Target, the C-terminal domain of a MurT lipid II isoglutaminyl synthase subunit from Kibdelosporangium phytohabitans: MGCPPDPAADRIGTIAHVAGRYAIHQYGERSARLIPAKNPASWTEAIELARAEREPVVLAVNSRQADGNDMSWLWDVEFERLAGGNVTVTGERATPLAVRLRYANVRFRAEPDPVLAITNSGPGRPNVLADYTAFQSIRARGRNGAQ

Starting binder, an 89-residue minibinder: MKEEVKEQFKVLLEAVKFGLDDNLNLAKRAVFELSKLYSKYKKTENIEFLYKFIEKLFEIVKLAYTDKEKAKEKLDKIYEEFLKEIENA

This is the structural model for those sequences.
């Protein structure tokens, strides 16, 4: 019995591509999965992956020039899908992110230091959803979990 | 008006104020979202009287692109009244 060549090959390639975006890093005694997101579609994808795992979620937004300095994109992301989750907000632009989450009726904690957001996130392995500059900064402060 | 909807109005008004100071595109989007929220609830919540505040916010944000400090002054003049009307709706 043979697999259909297009659907099976496409699924395997898609899974490998998505898995390749996930990096595990260590912060103290905690590990965290770092998930970079660069546009509303990738933010929505990252939210769905994090929601499916039921792990703590850390949302990190710096929104510097490299990320785009326009904050209106927050309203193009369905943050409502995080309702009922364990959510912490961090990053340089945590304030407008917190406003967006309040609008979505998503409960959250604010923690200005993204490493503390990770280590204080409670039981489990947090998924850190971050824009480009937050991702790079958080990654630089961690250790590669593949060790 | 249900407390959850009141909170949504208040949060969007806060976003306008924050955006005027920090990010005009955020302020513009927040007023647009306020208009959408108003349209969704205007008949079921008897809030037609809030429309005048939303109109003023559109004009304030438009002004902010050419005169941010004057726009902030105009917002300050209506901000507490708008909050009060939302709360009492």
């Amino acid at each position: 019995m043979g697999c259909p060549p297009d659907p099976a090959a496409d699924r395997i390639g898609t899974i490998a591509h998505v898995a390749g975006r996930y990096a595990i890093h260590q912060y103290g005694e905690r590990s965290a999965r770092l998930i970079p997101a660069k546009n509303p579609a990738s933010w929505t994808e990252a939210i769905e992956l994090a929601r499916a795992e039921r792990e703590p979620v850390v949302l990190a937004v710096n929104s510097r020039q490299a990320d785009g300095n326009d904050m209106s994109w927050l309203w193009d992301v369905e943050f409502e899908r995080l309702a009922g989750g364990n959510v912490t907000v961090t990053g340089e632009r945590a304030t407008p992110l917190a406003v967006r989450l309040r609008y979505a009726n998503v409960r959250f904690r604010a923690e200005p230091d993204p490493v503390l957001a990770i280590t204080n996130s409670g039981p489990g392995r947090p998924n850190v959803l971050a824009d480009y500059t937050a991702f790079q900064s958080i990654r630089a402060r961690g250790r590669n979990g593949a060790q | 008006m249900k407390e959850e909807v009141k909170e949504q109005f208040k949060v969007l008004l806060e976003a306008v104020k924050f955006g005027l100071d920090d990010n005009l595109n955020l302020a513009k989007r927040a007023v647009f979202e306020l208009s959408k929220l108003y349209s969704k609830y205007k008949k079921t919540e008897n809030i037609e009287f809030l429309y005048k505040f939303i109109e003023k916010l559109f004009e304030i944000v438009k002004l902010a692109y050419t005169d941010k400090e004057k726009a902030k002054e105009k917002l300050d003049k209506i901000y507490e009244e708008f909050l009060k009307e939302i709360e009492n709706a």

The site on the target comprised two helical stretches and nearby loops. M71, L74, W75, P96, V99 and Y103 offered nonpolar surface, accompanied by the acidic D70 and D76 and the basic R93 and R102. The binder met it with its first two helices and the loop between them. All structures and binding effects described here were predicted by computer, and none was measured at the bench.

The first variant combined E7→G and E14→L in the binder's first helix, and it underperformed the starting design badly in silico. Both glutamates had formed salt bridges with the target's R102. G7 made no lasting contact, and L14 only grazed the target's V99 and R102. Leaving the arginine without these acidic partners was a likely cost, and glycine may also have loosened the helix.

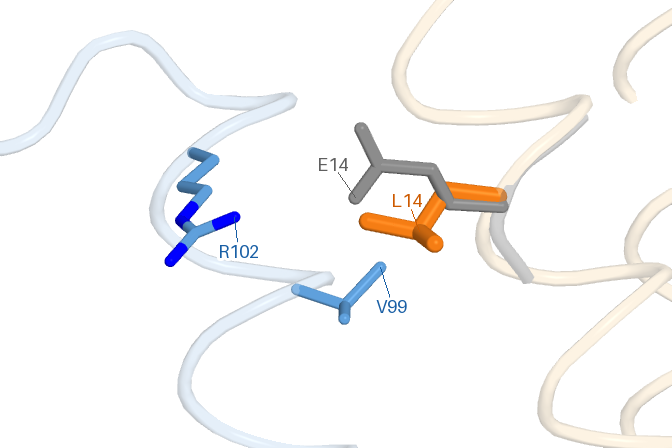
E14→L is shown beside the target's V99 and R102, with the old side chain gray, the new one orange and target residues blue. The close-ups each come from a single predicted structure, whose polar contacts are dashed; the description keeps to bonds found in a majority of the models.

E14→M alone was also disfavored by the calculation. Methionine has the length to reach the target's R102 but no charge to pair with it, and the salt bridge gave way to a glancing touch. This suggested that the charge at position 14 mattered in its own right.

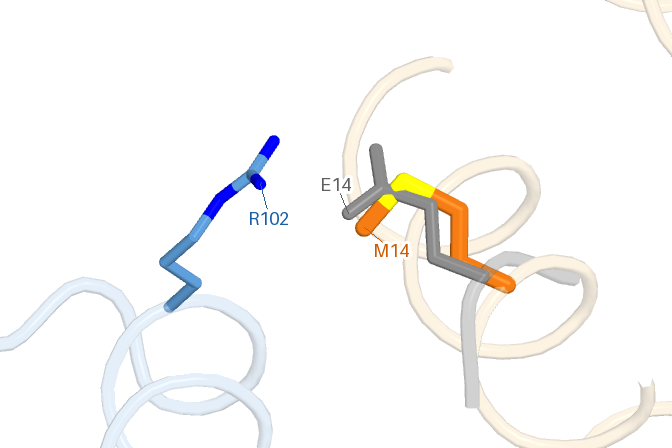
E14→M is shown with the target's R102.

Pairing Q8→L with E33→K produced a variant that the calculation strongly disfavored. Q8 had rested against the target's Y103, and E33, in the second helix, against its W75. The variant could not be placed reliably on the target, so neither substitution could be singled out.

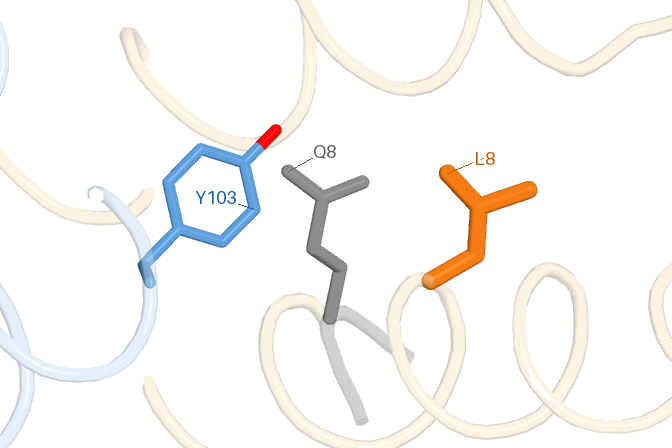
Q8→L is shown near the target's Y103, with the variant superimposed on the earlier design's pose.

With L26→F and I78→V, the binder outperformed the starting design in silico, and this variant became the current lead. L26, in the second helix, had touched only the target's M71. The larger, flat phenylalanine reached M71, L74, W75, P96 and V99, and a backbone hydrogen bond linked it to W75. The binder's A15 and A30 also settled against W75, although its V11 lost touch with V99 and its R29 lost a hydrogen bond to the W75 backbone. Position 78, in the fourth helix, had no lasting target contact either way. Fuller packing at 26 was the likelier explanation, though this pair alone could not establish it.

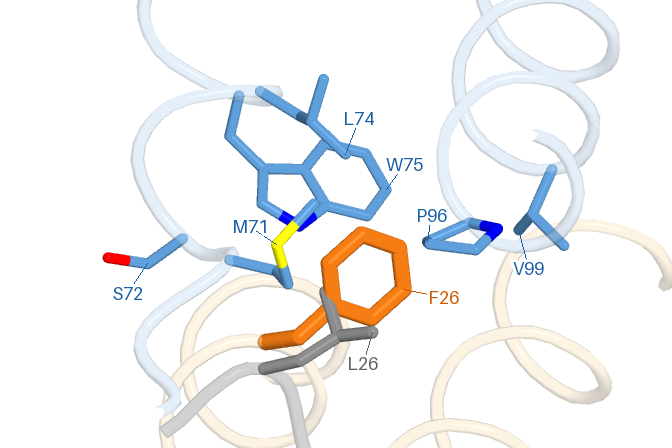
L26→F is shown among the target's M71, L74, W75, P96 and V99.

V11→T together with the reversal F26→L underperformed the current lead by a wide margin in silico. L26 again touched only the target's M71, and the binder's A15 and A30 left W75. In the first helix, V11 had packed against the target's R102 and Y103, whereas the more polar T11 lay against V99 and Y103.

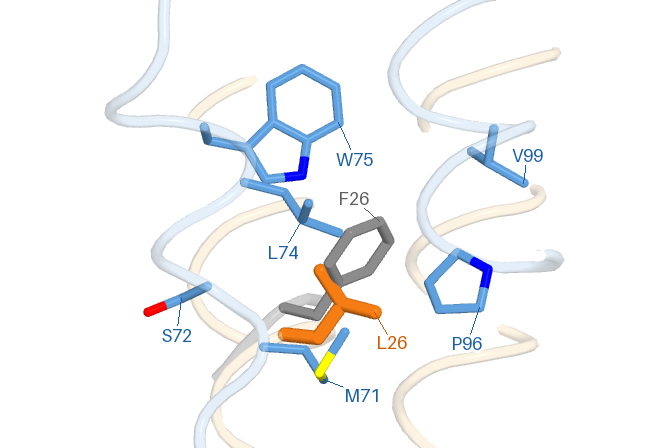
F26→L is shown with the target's M71, L74, W75, P96 and V99.

The calculation disfavored F26→L on its own as well. Leucine kept only the contact with the target's W75, which again lost the binder's A15 and A30. Because V78 remained, this variant isolated the value of the phenylalanine, whose ring apparently filled a hollow that leucine could not. The milder setback also hinted that T11 had added to the previous variant's loss.

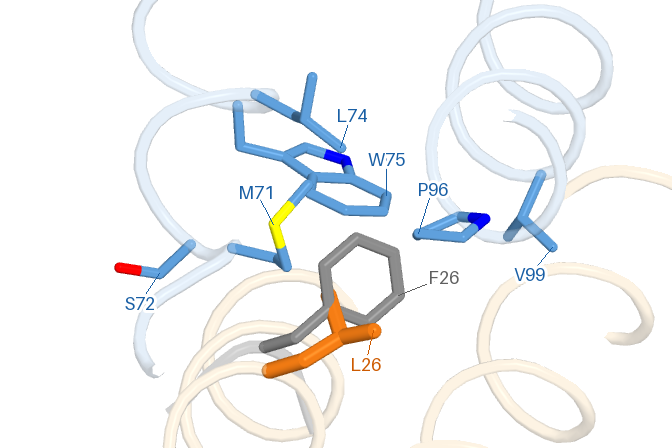
F26→L is shown against the target's M71, L74, W75, P96 and V99.

D22→E, at the end of the first helix, was favored by the calculation and was carried forward into the current lead. The contacts did not explain this: D22 had formed a salt bridge with the target's R93, while E22 had no consistent partner. Glutamate generally suits a helix better than aspartate, which may have helped.

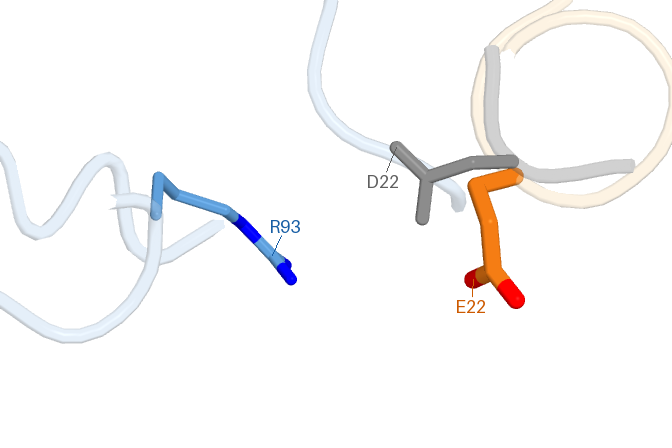
D22→E is shown near the target's R93.

In silico, R29→L fell far short of the current lead. The arginine, in the second helix, had lain against the target's S72 and W75 while forming a salt bridge with D76. Leucine preserved the packing but could not pair with the aspartate, and the binder's N23 lost a hydrogen bond to the target's M71 backbone. Nonpolar bulk alone seemed insufficient here.

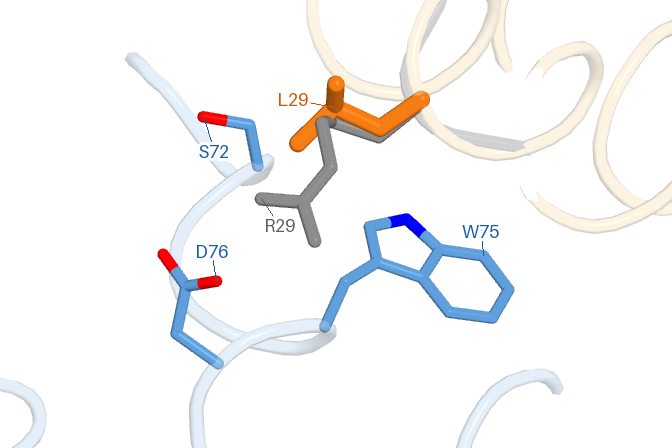
R29→L is shown with the target's S72, W75 and D76.

A variant carrying F26→L and V61→A was heavily disfavored by the calculation. Position 26 again retreated to the target's M71, and the binder's A15 and A30 came off W75. Position 61, in the third helix, made no lasting target contact as either residue. Shrinking it may have weakened the binder's own fold, but that was not tested separately.

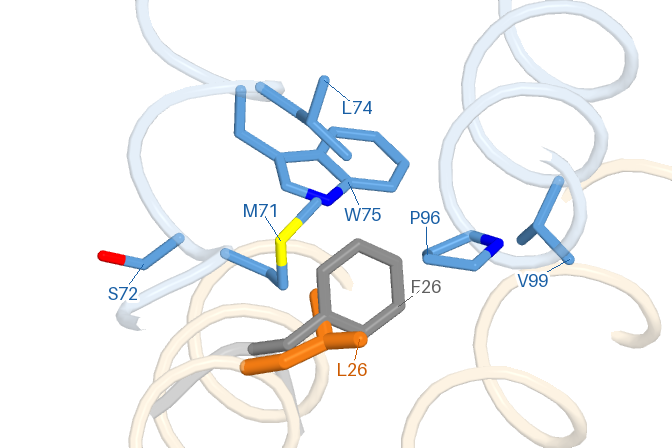
F26→L is shown beside the target's M71, L74, W75, P96 and V99.

E33→K, this time alone, underperformed in silico. Lysine lay against the target's W75 just as glutamate had, so the contacts offered no explanation. The charge reversal may have been unwelcome one helical turn from the binder's own R29.

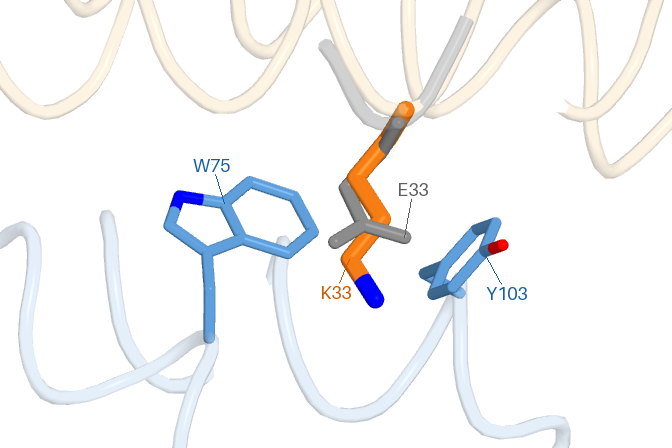
E33→K is shown with the target's W75 and Y103.

The calculation weighed heavily against A30→W. Alanine had fitted against the target's W75, whereas the tryptophan variant had no dependable binding pose. There was probably too little room for a second large ring where the second helix approached the target so closely.

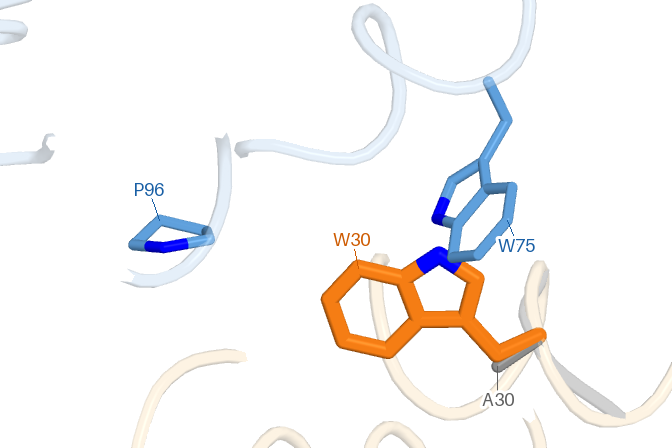
A30→W is shown near the target's W75 and P96, with the variant overlaid on the earlier design's pose.

F26→E greatly underperformed the current lead in silico. The binder shifted, and position 26 gave up the target's L74, W75, P96 and V99. The glutamate found a salt bridge with the target's R93 and a hydrogen bond to the M71 backbone, but also sat close to the like-charged D70. The binder's A15 lost W75, and its N23 lost M71. The new polar contacts apparently could not repay the lost packing and the likely repulsion.

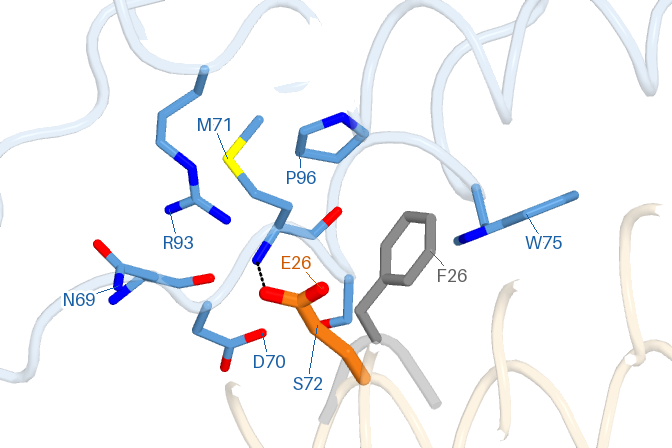
F26→E is shown among the target's D70, M71, W75, R93 and P96.

Combining L12→V with E14→L gave a variant that the calculation disfavored. L12, in the first helix, had spanned the target's W75 and Y103, but the shorter valine reached only Y103. L14 merely brushed the target's R102, with no salt bridge. Either loss could have contributed.

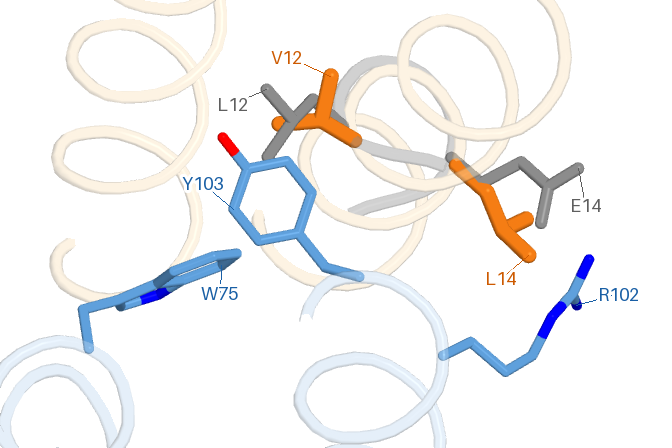
L12→V and E14→L are shown with the target's W75, R102 and Y103.

L12→Y underperformed severely in silico. Where leucine had nestled against the target's W75 and Y103, tyrosine left the binder without a credible pose. A rigid ring tipped with a hydroxyl was probably too much for that space.

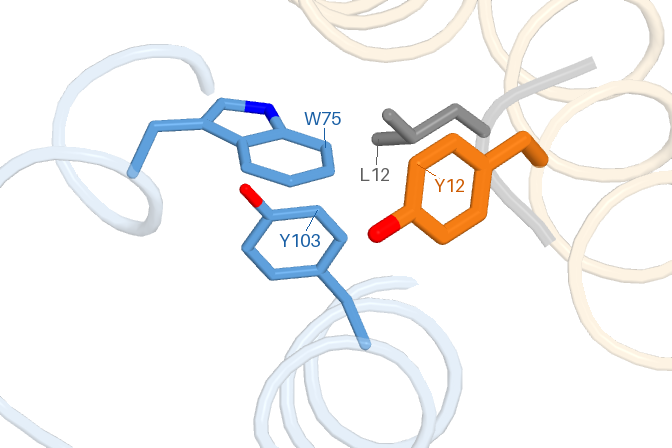
L12→Y is shown near the target's W75 and Y103, with the variant superimposed on the earlier design's pose.

A15→G with R29→H was strongly disfavored by the calculation. Without its methyl group, position 15 lost the target's W75 and only skimmed V99. Histidine, shorter than arginine and mostly uncharged, kept the target's W75 but lost S72 and the salt bridge with D76. The binder's N23 also came away from the target's D70. The result echoed R29→L, though glycine may have shared the blame.

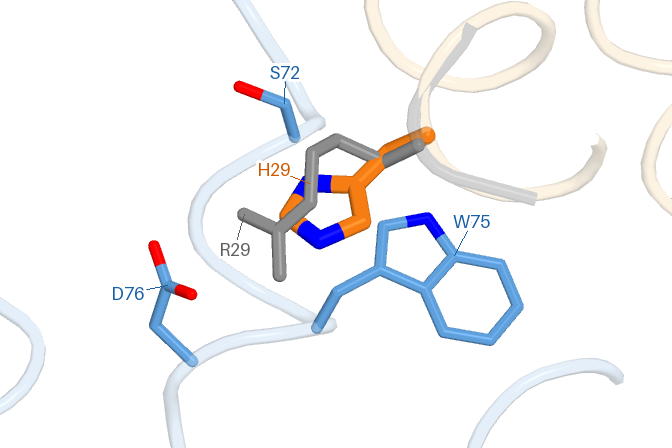
R29→H is shown with the target's S72, W75 and D76.

F18→V with N23→S outperformed the current lead in silico, and both substitutions were kept. In the first helix, valine packed against the target's T95 and P96 as phenylalanine had. In the loop, serine retained the packing and hydrogen bond with the target's M71 but gave up N69 and D70. Meanwhile the binder's E14 and A15 gained contact with the target's V99, and E22 gained a backbone hydrogen bond with R93. Smaller side chains may have let the first helix sit closer, but neither substitution could be credited alone.

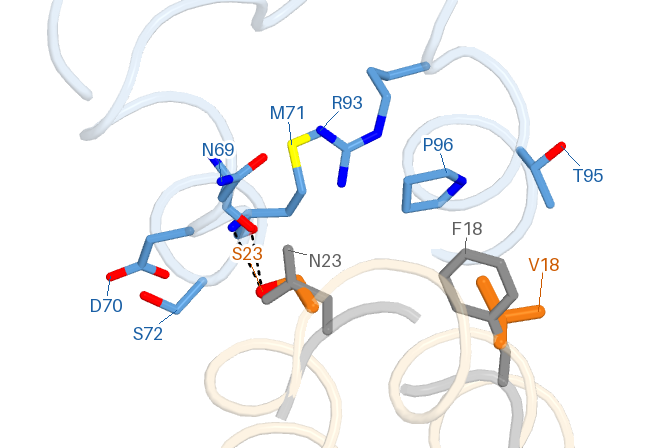
N23→S and F18→V are shown with the target's N69, D70, M71, R93, T95 and P96.

That variant was the best overall and far outperformed the starting design in silico. It carried F18→V, D22→E, N23→S, L26→F and I78→V, and its interface was predicted with confidence.

Final binder: MKEEVKEQFKVLLEAVKVGLDESLNFAKRAVFELSKLYSKYKKTENIEFLYKFIEKLFEIVKLAYTDKEKAKEKLDKVYEEFLKEIENA

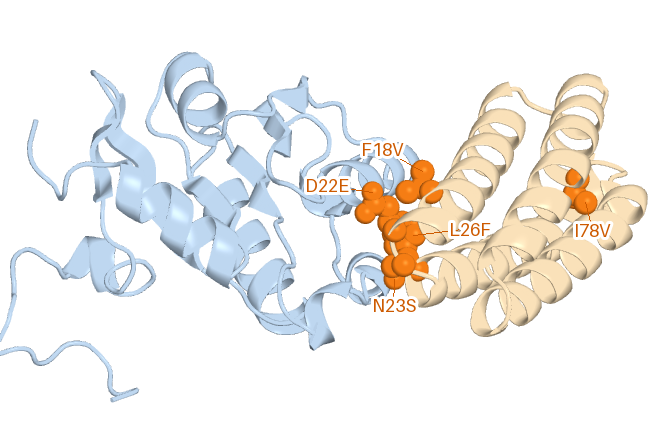
The whole final complex is shown with the target pale blue, the binder pale orange and side chains that differ from the start as orange spheres.

Taken together, the predictions favored a binder fitted closely around the target's W75. At the center was phenylalanine at binder position 26, covering the target's M71, L74, W75, P96 and V99. Around it they favored small alanines at 15 and 30, leucine at 12 spanning the target's W75 and Y103, and, less certainly, Q8 and V11 against Y103. At the edges they favored complementary charges: the binder's E14 for the target's R102, and its R29 for D76. Glutamate was also preferred at 33 and at 22, where it formed a salt bridge with the target's R93 in the final model. The binder's V18 and S23 were favored as a pair, and its N25 supplied a hydrogen bond to the target's D70. The changes to avoid, by these predictions, were a smaller or acidic residue at 26, large rings at 12 or 30, lysine at 33, and loss of the charge at 14 or 29.